# Side-chain swaps in a minibinder for an RNA 2',3'-cyclic phosphodiesterase

The target is an RNA 2',3'-cyclic phosphodiesterase from Pseudonocardiaceae: MRAFTALWPSEHVVDDLAAALQAVRDRSGAPQPGLRFGSLSKWHLTLCFHGELADPAAEAHRLRASVRDLPAPRLRLAGAGTFPGVLWVGVRPEGEADSEALTSLVTAAGGEPDDYRPHLTLARWDRRRPKPADLVAALADYAGPVWQPATVALLASGAGDTAEFTSLAEFPLER

The starting binder has 79 residues: MEEDWAEIYDELLDRYEEEFREFFRSSGIDFDEEFIEDFVEEFMERVSEEFLESGEPKNRETFERIARRIFRMYAYRLQ

Computed backbone of the complex, before any changes:
């Protein structure tokens, strides 16, 4: 079972980004070949990818203990960029305390803060092909509304590119 | 007992090729044989570089831990 720990954007954040993305796509005229957009219902911010879990219940127990009483950071989606084969929107903590809160969540989830680049994946393509520079430029000035994630979720990805993740556990954050 | 680094390297190469195939398939990331071979070669080069530069003990445990961390970072970015 391949699992990861993540934060969910709230509904109004998803709605704002979806409207901005649709407007950009309407203006671009022609779809870019090979660029595959993810489902809105799967939009998330990964804190840590665990890979294959031998004991998901033990991992859920560890996460419950490690995230207990940690504060929910105030975040916004802002800007756009790429990793090889990935188009993303950035995640910006509102202030220094929120940046520290996010770093604490990454550490608690088992991630590496020095390797962490907070982002929300919009689309993927074959990295041997050119990146979607027009979309990156069109979203460069995007700034969404502030939210505080309500929970930390332990999620499993299914076989293939099915529409939904399986929620293994969710833990409340202090708001 | 001394470590056989060529054997360890080949074992991890085979293991992480399978790990990345499973990850790509479950994530809906398209790949052909050339793509996965080049990707895993790049991955193993990155692991080897960090292993040599880490300043940590040069043993199999350290090599495997670094490989797992870098695999998780790549998967994180592709997720």
């Amino acid at each position: 079972m391949r699992a990861f720990t993540a934060l969910w954007p709230s509904e109004h954040v998803v709605d704002d980004l979806a409207a901005a993305l649709q407007a950009v796509r309407d203006r671009s005229g022609a779809p870019q070949p090979g660029l595959r957009f993810g489902s809105l219902s799967k939009w998330h911010l990964t804190l840590c990818f665990h890979g294959e879990l031998a004991d998901p219940a033990a991992e859920a127990h560890r996460l419950r203990a490690s995230v207990r009483d940690l504060p929910a950071p105030r975040l916004r989606l802002a800007g756009a960029g790429t990793f090889p084969g990935v188009l993303w929107v950035g995640v910006r903590p509102e202030g220094e305390a929120d940046s520290e809160a996010l770093t604490s969540l990454v550490t608690a989830a088992g991630g590496e803060p020095d390797d962490y680049r907070p982002h929300l994946t919009l689309a993927r393509w074959d990295r041997r092909r050119p990146k979607p520079a027009d979309l990156v430029a069109a979203l460069a000035d995007y700034a969404g509304p502030v939210w505080q994630p309500a929970t930390v979720a332990l999620l499993a990805s299914g076989a293939g590119d099915t529409a939904e993740f399986t929620s293994l556990a969710e833990f409340p954050l202090e708001r | 007992m001394e470590e056989d680094w060529a054997e360890i390297y080949d074992e991890l190469l085979d293991r992480y090729e399978e790990e990345f195939r499973e990850f790509f398939r479950s994530s809906g990331i398209d790949f052909d044989e050339e793509f996965i071979e080049d990707f895993v070669e790049e991955f193993m080069e990155r692991v080897s570089e960090e292993f040599l530069e880490s300043g940590e003990p040069k043993n199999r445990e350290t090599f495997e831990r670094i490989a797992r961390r870098i695999f998780r970072m790549y998967a994180y970015r592709l997720q």

The site combines strands, carrying the target's F4, T46 and F49, with loops bearing D115 and H119. The target's R2, R36, R124, R127 and R128 supply positive charge. Every structure and outcome here is a model's prediction, plausible but untested by experiment.

Each variant is compared with the parent sequence, the best design so far. Swapped residues belong to the binder, and the partners they touch belong to the target.

## F71N

F71, in helix 3, grazes R2 and F49. Does F71N hurt or help binding?

It is predicted to hurt. N71 makes no lasting contact, so even a lightly engaged ring may offer useful nonpolar surface.

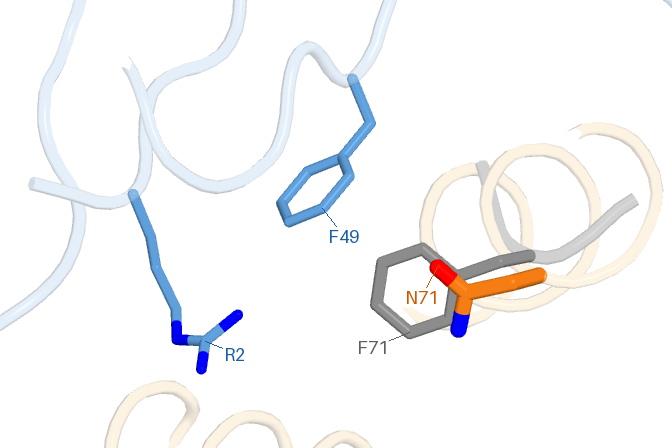
F71N beside the target's R2 and F49, with the old side chain gray, the new one orange and target residues blue. Here and below, any dashes link polar atoms that lie close in one sampled model; a bond that most other predictions lack is treated as absent in the text.

## R25Q, R69K, Y76F and R77S

R25 brushes G160 from helix 1. In helix 3, R69 forms a salt bridge with D115, and R77 rests on F83. Y76 packs against T46, Y116 and H119, and hydrogen-bonds to H119 and the R117 backbone. Should we expect these swaps to leave binding intact?

No, predicted binding is far worse. The model cannot place this variant reliably, and no single swap can be blamed.

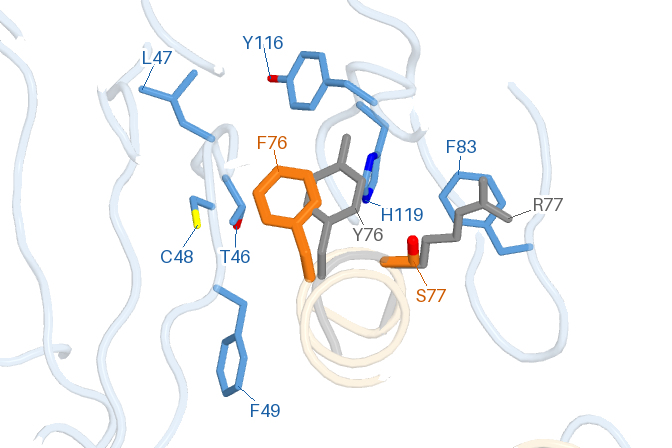
Y76F and R77S overlaid on the parent's pose, near target T46, F49, F83 and H119.

## F35D, F71Y, M73L and Y76E

F35, in helix 2, lies against R127 and R128, and M73 against D115. F71 and Y76 sit as before. Do these swaps strengthen or weaken the complex?

They weaken the modelled complex greatly, leaving no dependable pose. Trading packed rings for carboxylates may be costly, even near arginines.

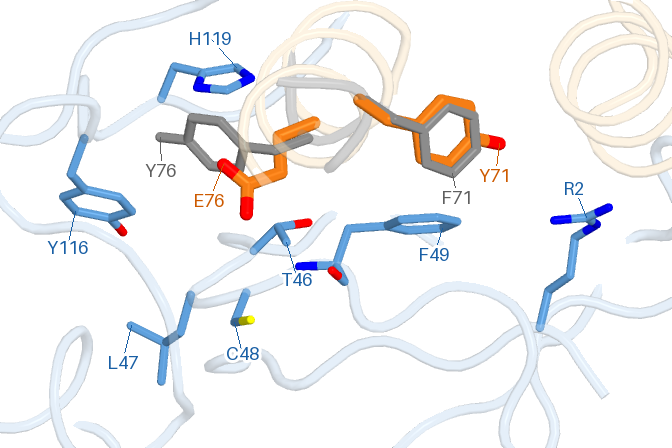
Y76E and F71Y overlaid on the parent's pose, near target R2, T46, F49 and H119.

## E22K, R25L, G28H and R77E

E22 and R25 skim R2 and G160, the backbone of loop residue G28 hydrogen-bonds to R36, and R77 meets F83. How would we characterise this variant's binding?

It is predicted to be severely impaired, with no clear placement. Charge repulsion could contribute, from K22 near the target's R2 or E77 near its D115.

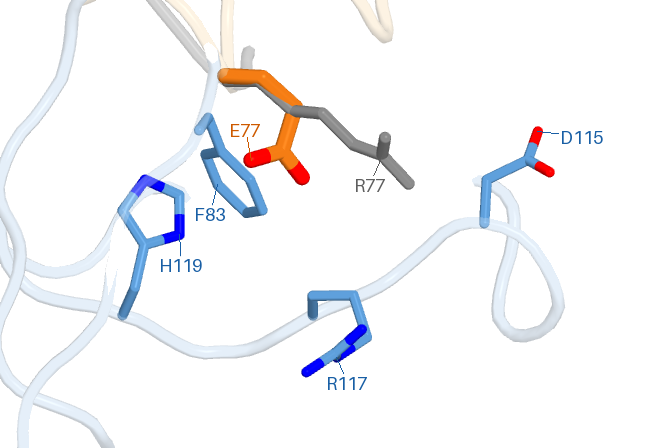
R77E overlaid on the parent's pose, near target F83, D115, R117 and H119.

## R25F, A75H and Y76H

A75 packs on F49, next to Y76 and its hydrogen bonds, while R25 only brushes G160. Is the effect on affinity positive, negative or null?

The computed effect is strongly negative, and the pose is uncertain. Histidine may be too bulky for position 75, though that swap is not isolated.

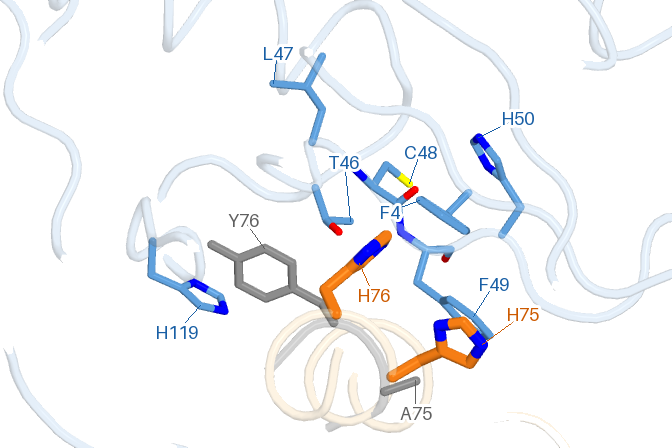
Y76H and A75H overlaid on the parent's pose, near target T46, F49 and H119.

## F71Y, R72K and A75G

F71 and A75 both touch F49, and R72 hydrogen-bonds to the backbones of F49 and G110. Do these helix 3 swaps hurt or help?

They hurt predicted binding badly, and no convincing pose emerges. Lysine keeps the charge but may fail to span backbone groups as arginine does.

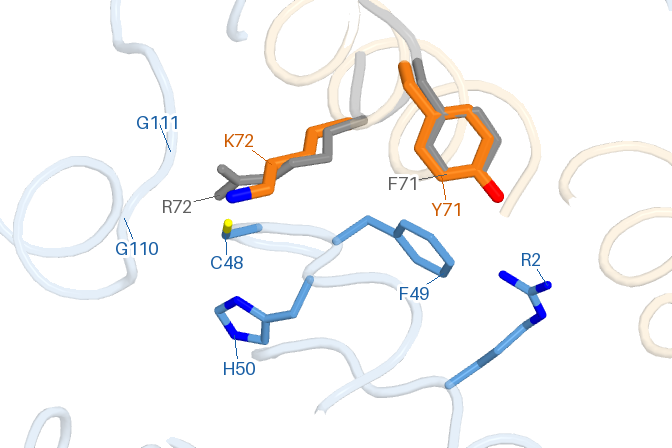
R72K and F71Y overlaid on the parent's pose, near target R2, F49 and G110.

## D32N, Y76M and R77K

Loop residue D32 pairs with R128, Y76 reaches H119 and its neighbours, and R77 leans on F83. Will binding stay intact or change?

It is expected to change much for the worse. Without a trustworthy pose, we cannot separate the neutralised D32 from the helix 3 swaps.

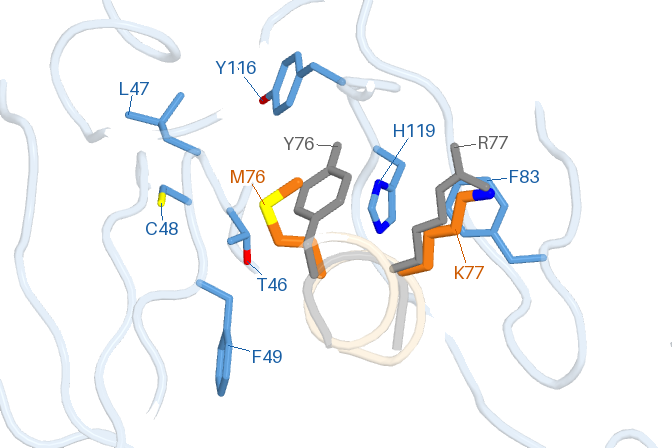
Y76M and R77K overlaid on the parent's pose, near target T46, F83, Y116 and H119.

## S27L, D30P and Q79L

S27, in helix 1, lightly touches R124, G160 and D161, and loop residue D30 forms a salt bridge with R36. The terminal Q79 packs on F4, its backbone bonded to R124. Is the complex strengthened or weakened?

The model has it strengthened, and this variant becomes the parent sequence. L79 packs on F4, T46 and F49, with backbone hydrogen bonds to T121 and R124. P30 rests on R36, and L27 grazes R124. The added nonpolar packing may outweigh the lost D30 and R69 salt bridges and G28 hydrogen bond, though the swaps share the credit.

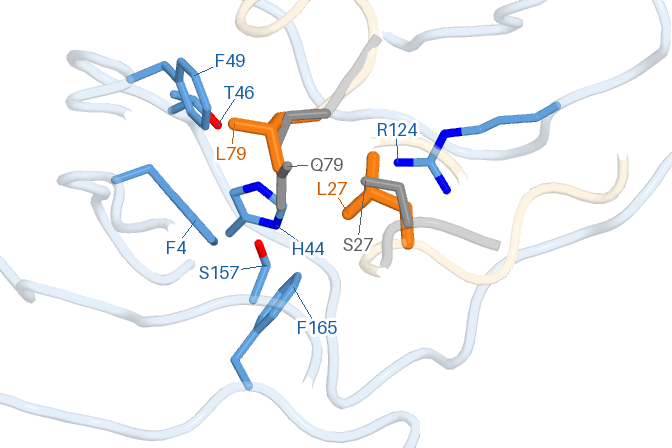
Q79L and S27L with target F4, T46, F49 and R124.

## F23T

F23, in helix 1, packs on F49. What becomes of binding with threonine here?

Predicted binding improves, and T23 is carried forward. It only skims R2 and F49, but the binder's S26 gains a hydrogen bond to S157, R69 regains D115, and R72 bonds to the F49 backbone. Perhaps the smaller side chain lets its neighbours settle.

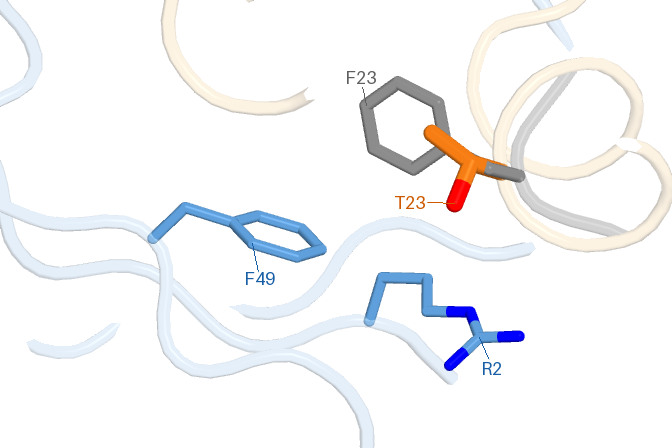
F23T beside target R2 and F49.

## G28E

G28 now just brushes R36, G160 and D161. Is the effect of G28E positive, negative or null?

It is negative for predicted affinity. E28 grazes R36 and T162 without forming a salt bridge, and these contacts leave the loss unexplained.

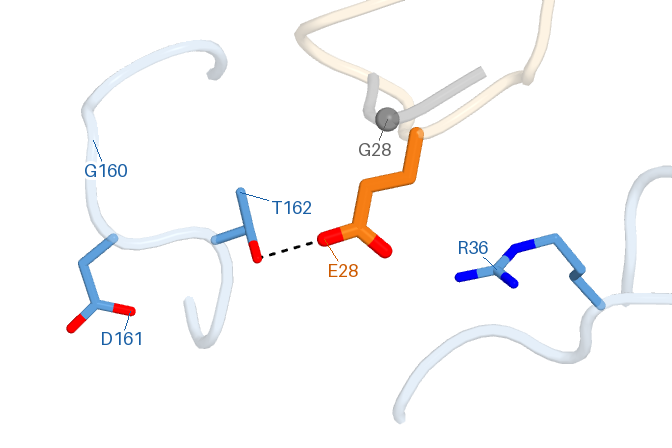
G28E among target R36, G160, D161 and T162.

## T23I, D32Q, D38P and L79D

T23 skims R2 and F49, D32 pairs with R128, D38 brushes R127, and L79 packs on F4, T46 and F49. Do these swaps hurt or help?

They hurt modelled binding heavily, and the pose becomes unreliable. Aspartate beside aromatic rings, proline within helix 2 and a neutral residue 32 are all plausible causes.

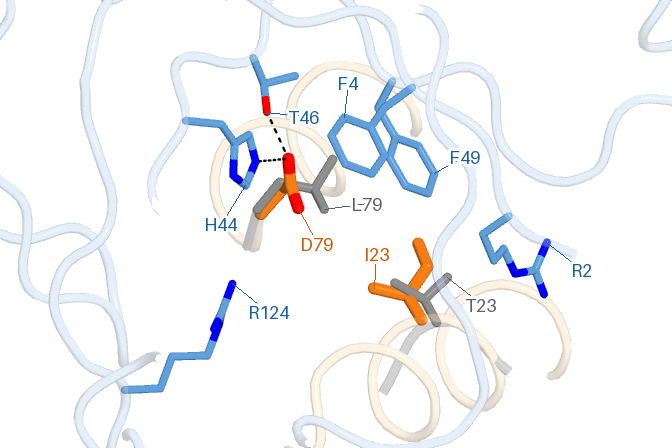
L79D and T23I with target R2, F4, T46 and F49.

## S26D

S26, in helix 1, packs against R2 and S157 and hydrogen-bonds to the latter. Should S26D leave binding intact?

The prediction is a change for the worse. D26 and the binder's E22 both gain salt bridges with R2, and the D26 backbone bonds to that of G160. Apparently these do not repay the lost fit against S157.

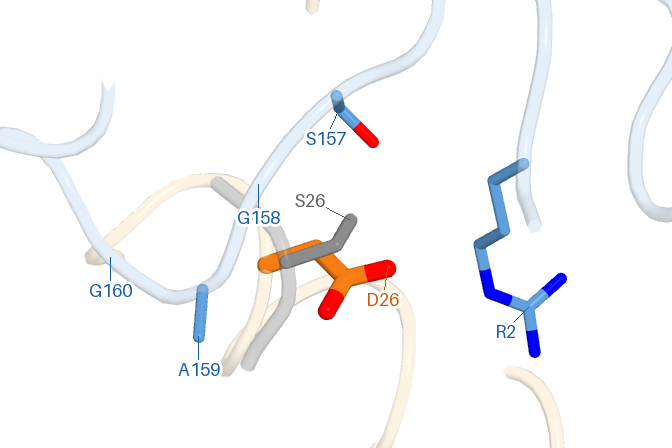
S26D near target R2, S157 and G160.

## E19L

E19, in helix 1, forms a salt bridge with R2. Does E19L strengthen or weaken the complex?

It weakens the computed complex. L19 finds no steady partner, and the binder's S26 and R72 lose hydrogen bonds to S157 and G110, although G28 regains one to R36. The salt bridge may help position the binder.

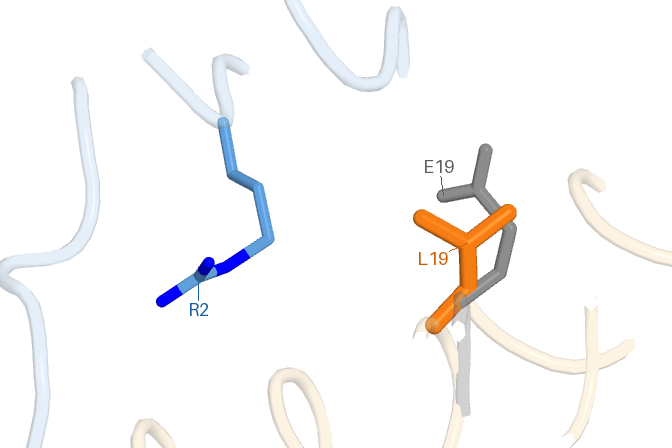
E19L beside target R2.

## L78A

L78, ending helix 3, hydrogen-bonds to R124 through its backbone. How does binding fare with alanine?

It is greatly impaired in the model. A78 keeps the hydrogen bond, so that contact cannot explain the drop. Leucine's bulk may support local packing.

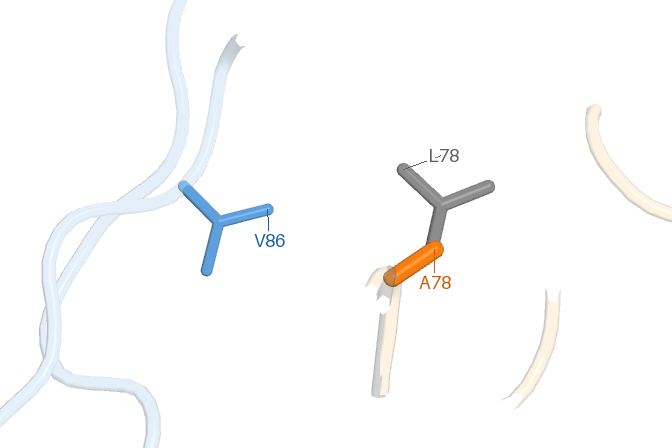
L78A near target V86.

## T23L, R72K, Y76E and L79Q

T23 grazes R2 and F49, R72 holds the F49 and G110 backbones, Y76 lies against H119, and L79 covers F4, T46 and F49. Which way does affinity move?

The predicted effect is sharply negative, with no settled pose. R72K and Y76E have each appeared in an earlier losing variant, but never alone.

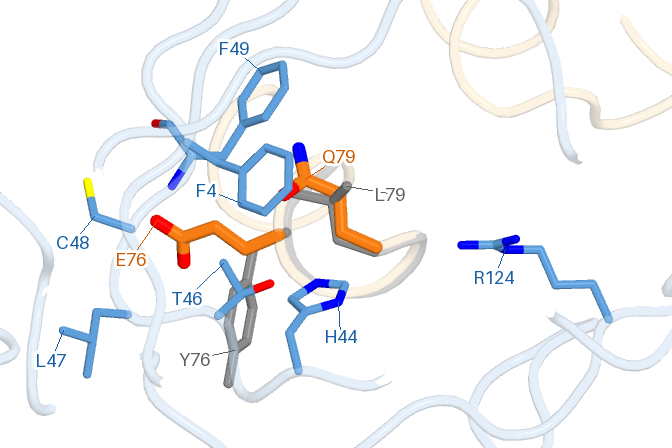
Y76E and L79Q overlaid on the parent's pose, near target F4, T46 and F49.

## G28E, D38E, A75G and Y76S

G28 brushes R36, G160 and D161, and D38 brushes R127. A75 packs on F49, and Y76 keeps its packing and hydrogen bonds around H119. Do these swaps hurt or help?

They are predicted to help, and all are carried forward. The new residues touch the target only lightly, but the binder's R69 now packs on D115, R77 bonds to the D115 backbone, and the L79 backbone bonds to H44. Smaller residues at 75 and 76 may let helix 3 sit closer. Y76 is thus dispensable in this combination, and G28E, unfavorable alone, is tolerated.

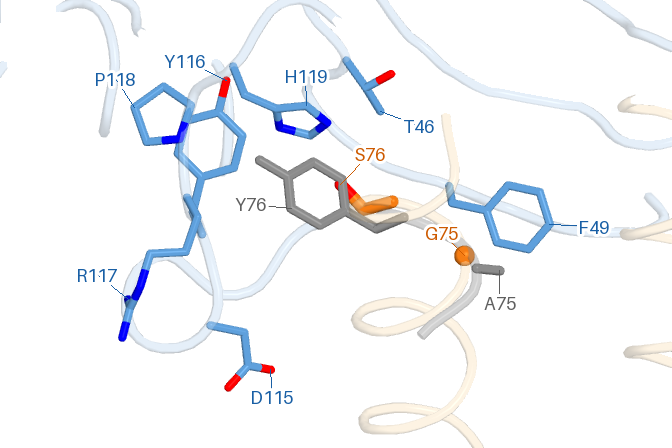
Y76S and A75G with target T46, F49, D115 and H119.

## I29Q, E34Y, E38D and R77N

Loop residue I29 packs on R124, E34 grazes R128, and E38 grazes R127 and R128. R77 rests on F83 and bonds to the D115 backbone, close to the like-charged R117. Does binding stay intact?

Modelled binding changes for the worse, despite new contacts. Q29 hydrogen-bonds to R124 and the G85 and W125 backbones, Y34 packs on R128, and D38 pairs with R127. N77 keeps F83 and gains a backbone bond to H119. Losing the bond to D115, along with packing by the binder's S26 and F35, may cost more.

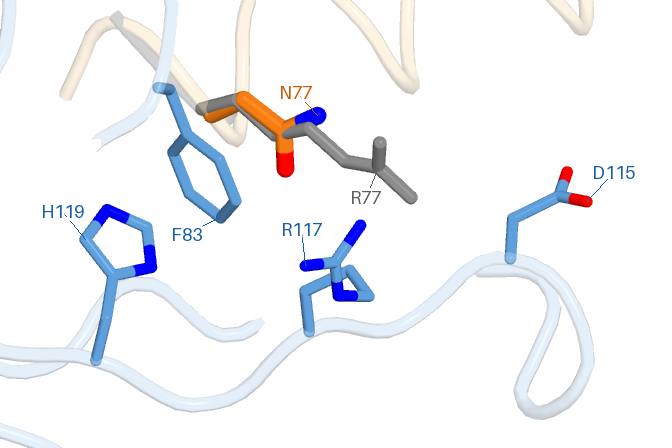
R77N among target F83, D115, R117 and H119.

## D32E, F39Q and R72Y

D32 pairs with R128, F39 packs on R127 from helix 2, and R72 bonds to the F49 and G110 backbones. Is the complex strengthened or weakened?

It is predicted to be much weaker. E32 keeps the salt bridge and Q39 hydrogen-bonds to R127, while Y72 packs on F49 and H50 without arginine's hydrogen bonds. The binder's E22, S26 and F35 also lose packing, suggesting a wider loosening.

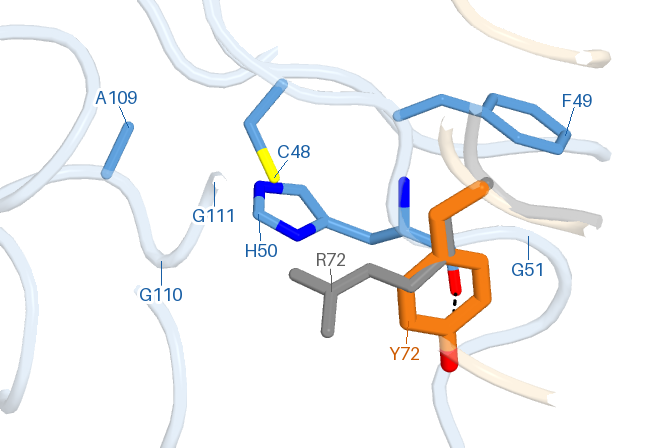
R72Y near target F49, H50 and G110.

## What the target wants

The best design carries F23T, S27L, G28E, D30P, D38E, A75G, Y76S and Q79L. It has a confidently modelled interface and is predicted to bind far better than the start.

Its sequence is: MEEDWAEIYDELLDRYEEEFRETFRSLEIPFDEEFIEEFVEEFMERVSEEFLESGEPKNRETFERIARRIFRMYGSRLL

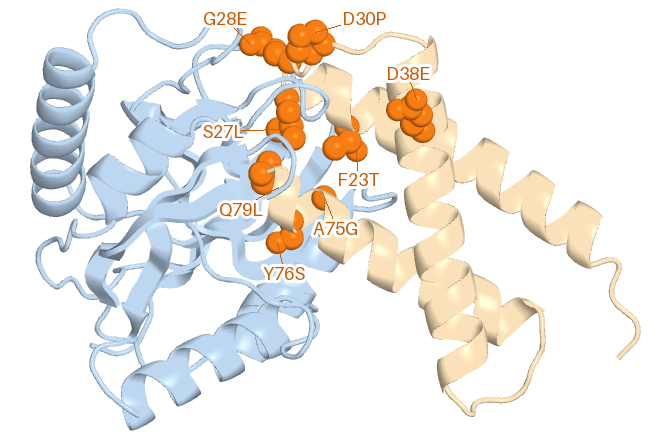
The final complex, with the target pale blue, the binder pale orange and side chains that differ from the start as orange spheres.

The predictions favor leucine at binder position 79, against the target's F4, T46 and F49, with leucine at 78 and phenylalanine at 71. They favor arginines at 69, 72 and 77, facing D115 and exposed target backbone, though these were only changed in groups. Small residues suit 23 and 26 and, in combination, 75 and 76.

Around the target's arginines, the best model keeps acids at binder positions 19, 32 and 42 for R2, R128 and R127. Nonpolar I29, P30, F35 and F39 pack against R124, R36, R127 and R128.

The predictions argue against shrinking L78, replacing F71 with asparagine or removing the charge at 19. They also discourage adding acids merely because an arginine is near: on their own, D26 and E28 both lower predicted affinity.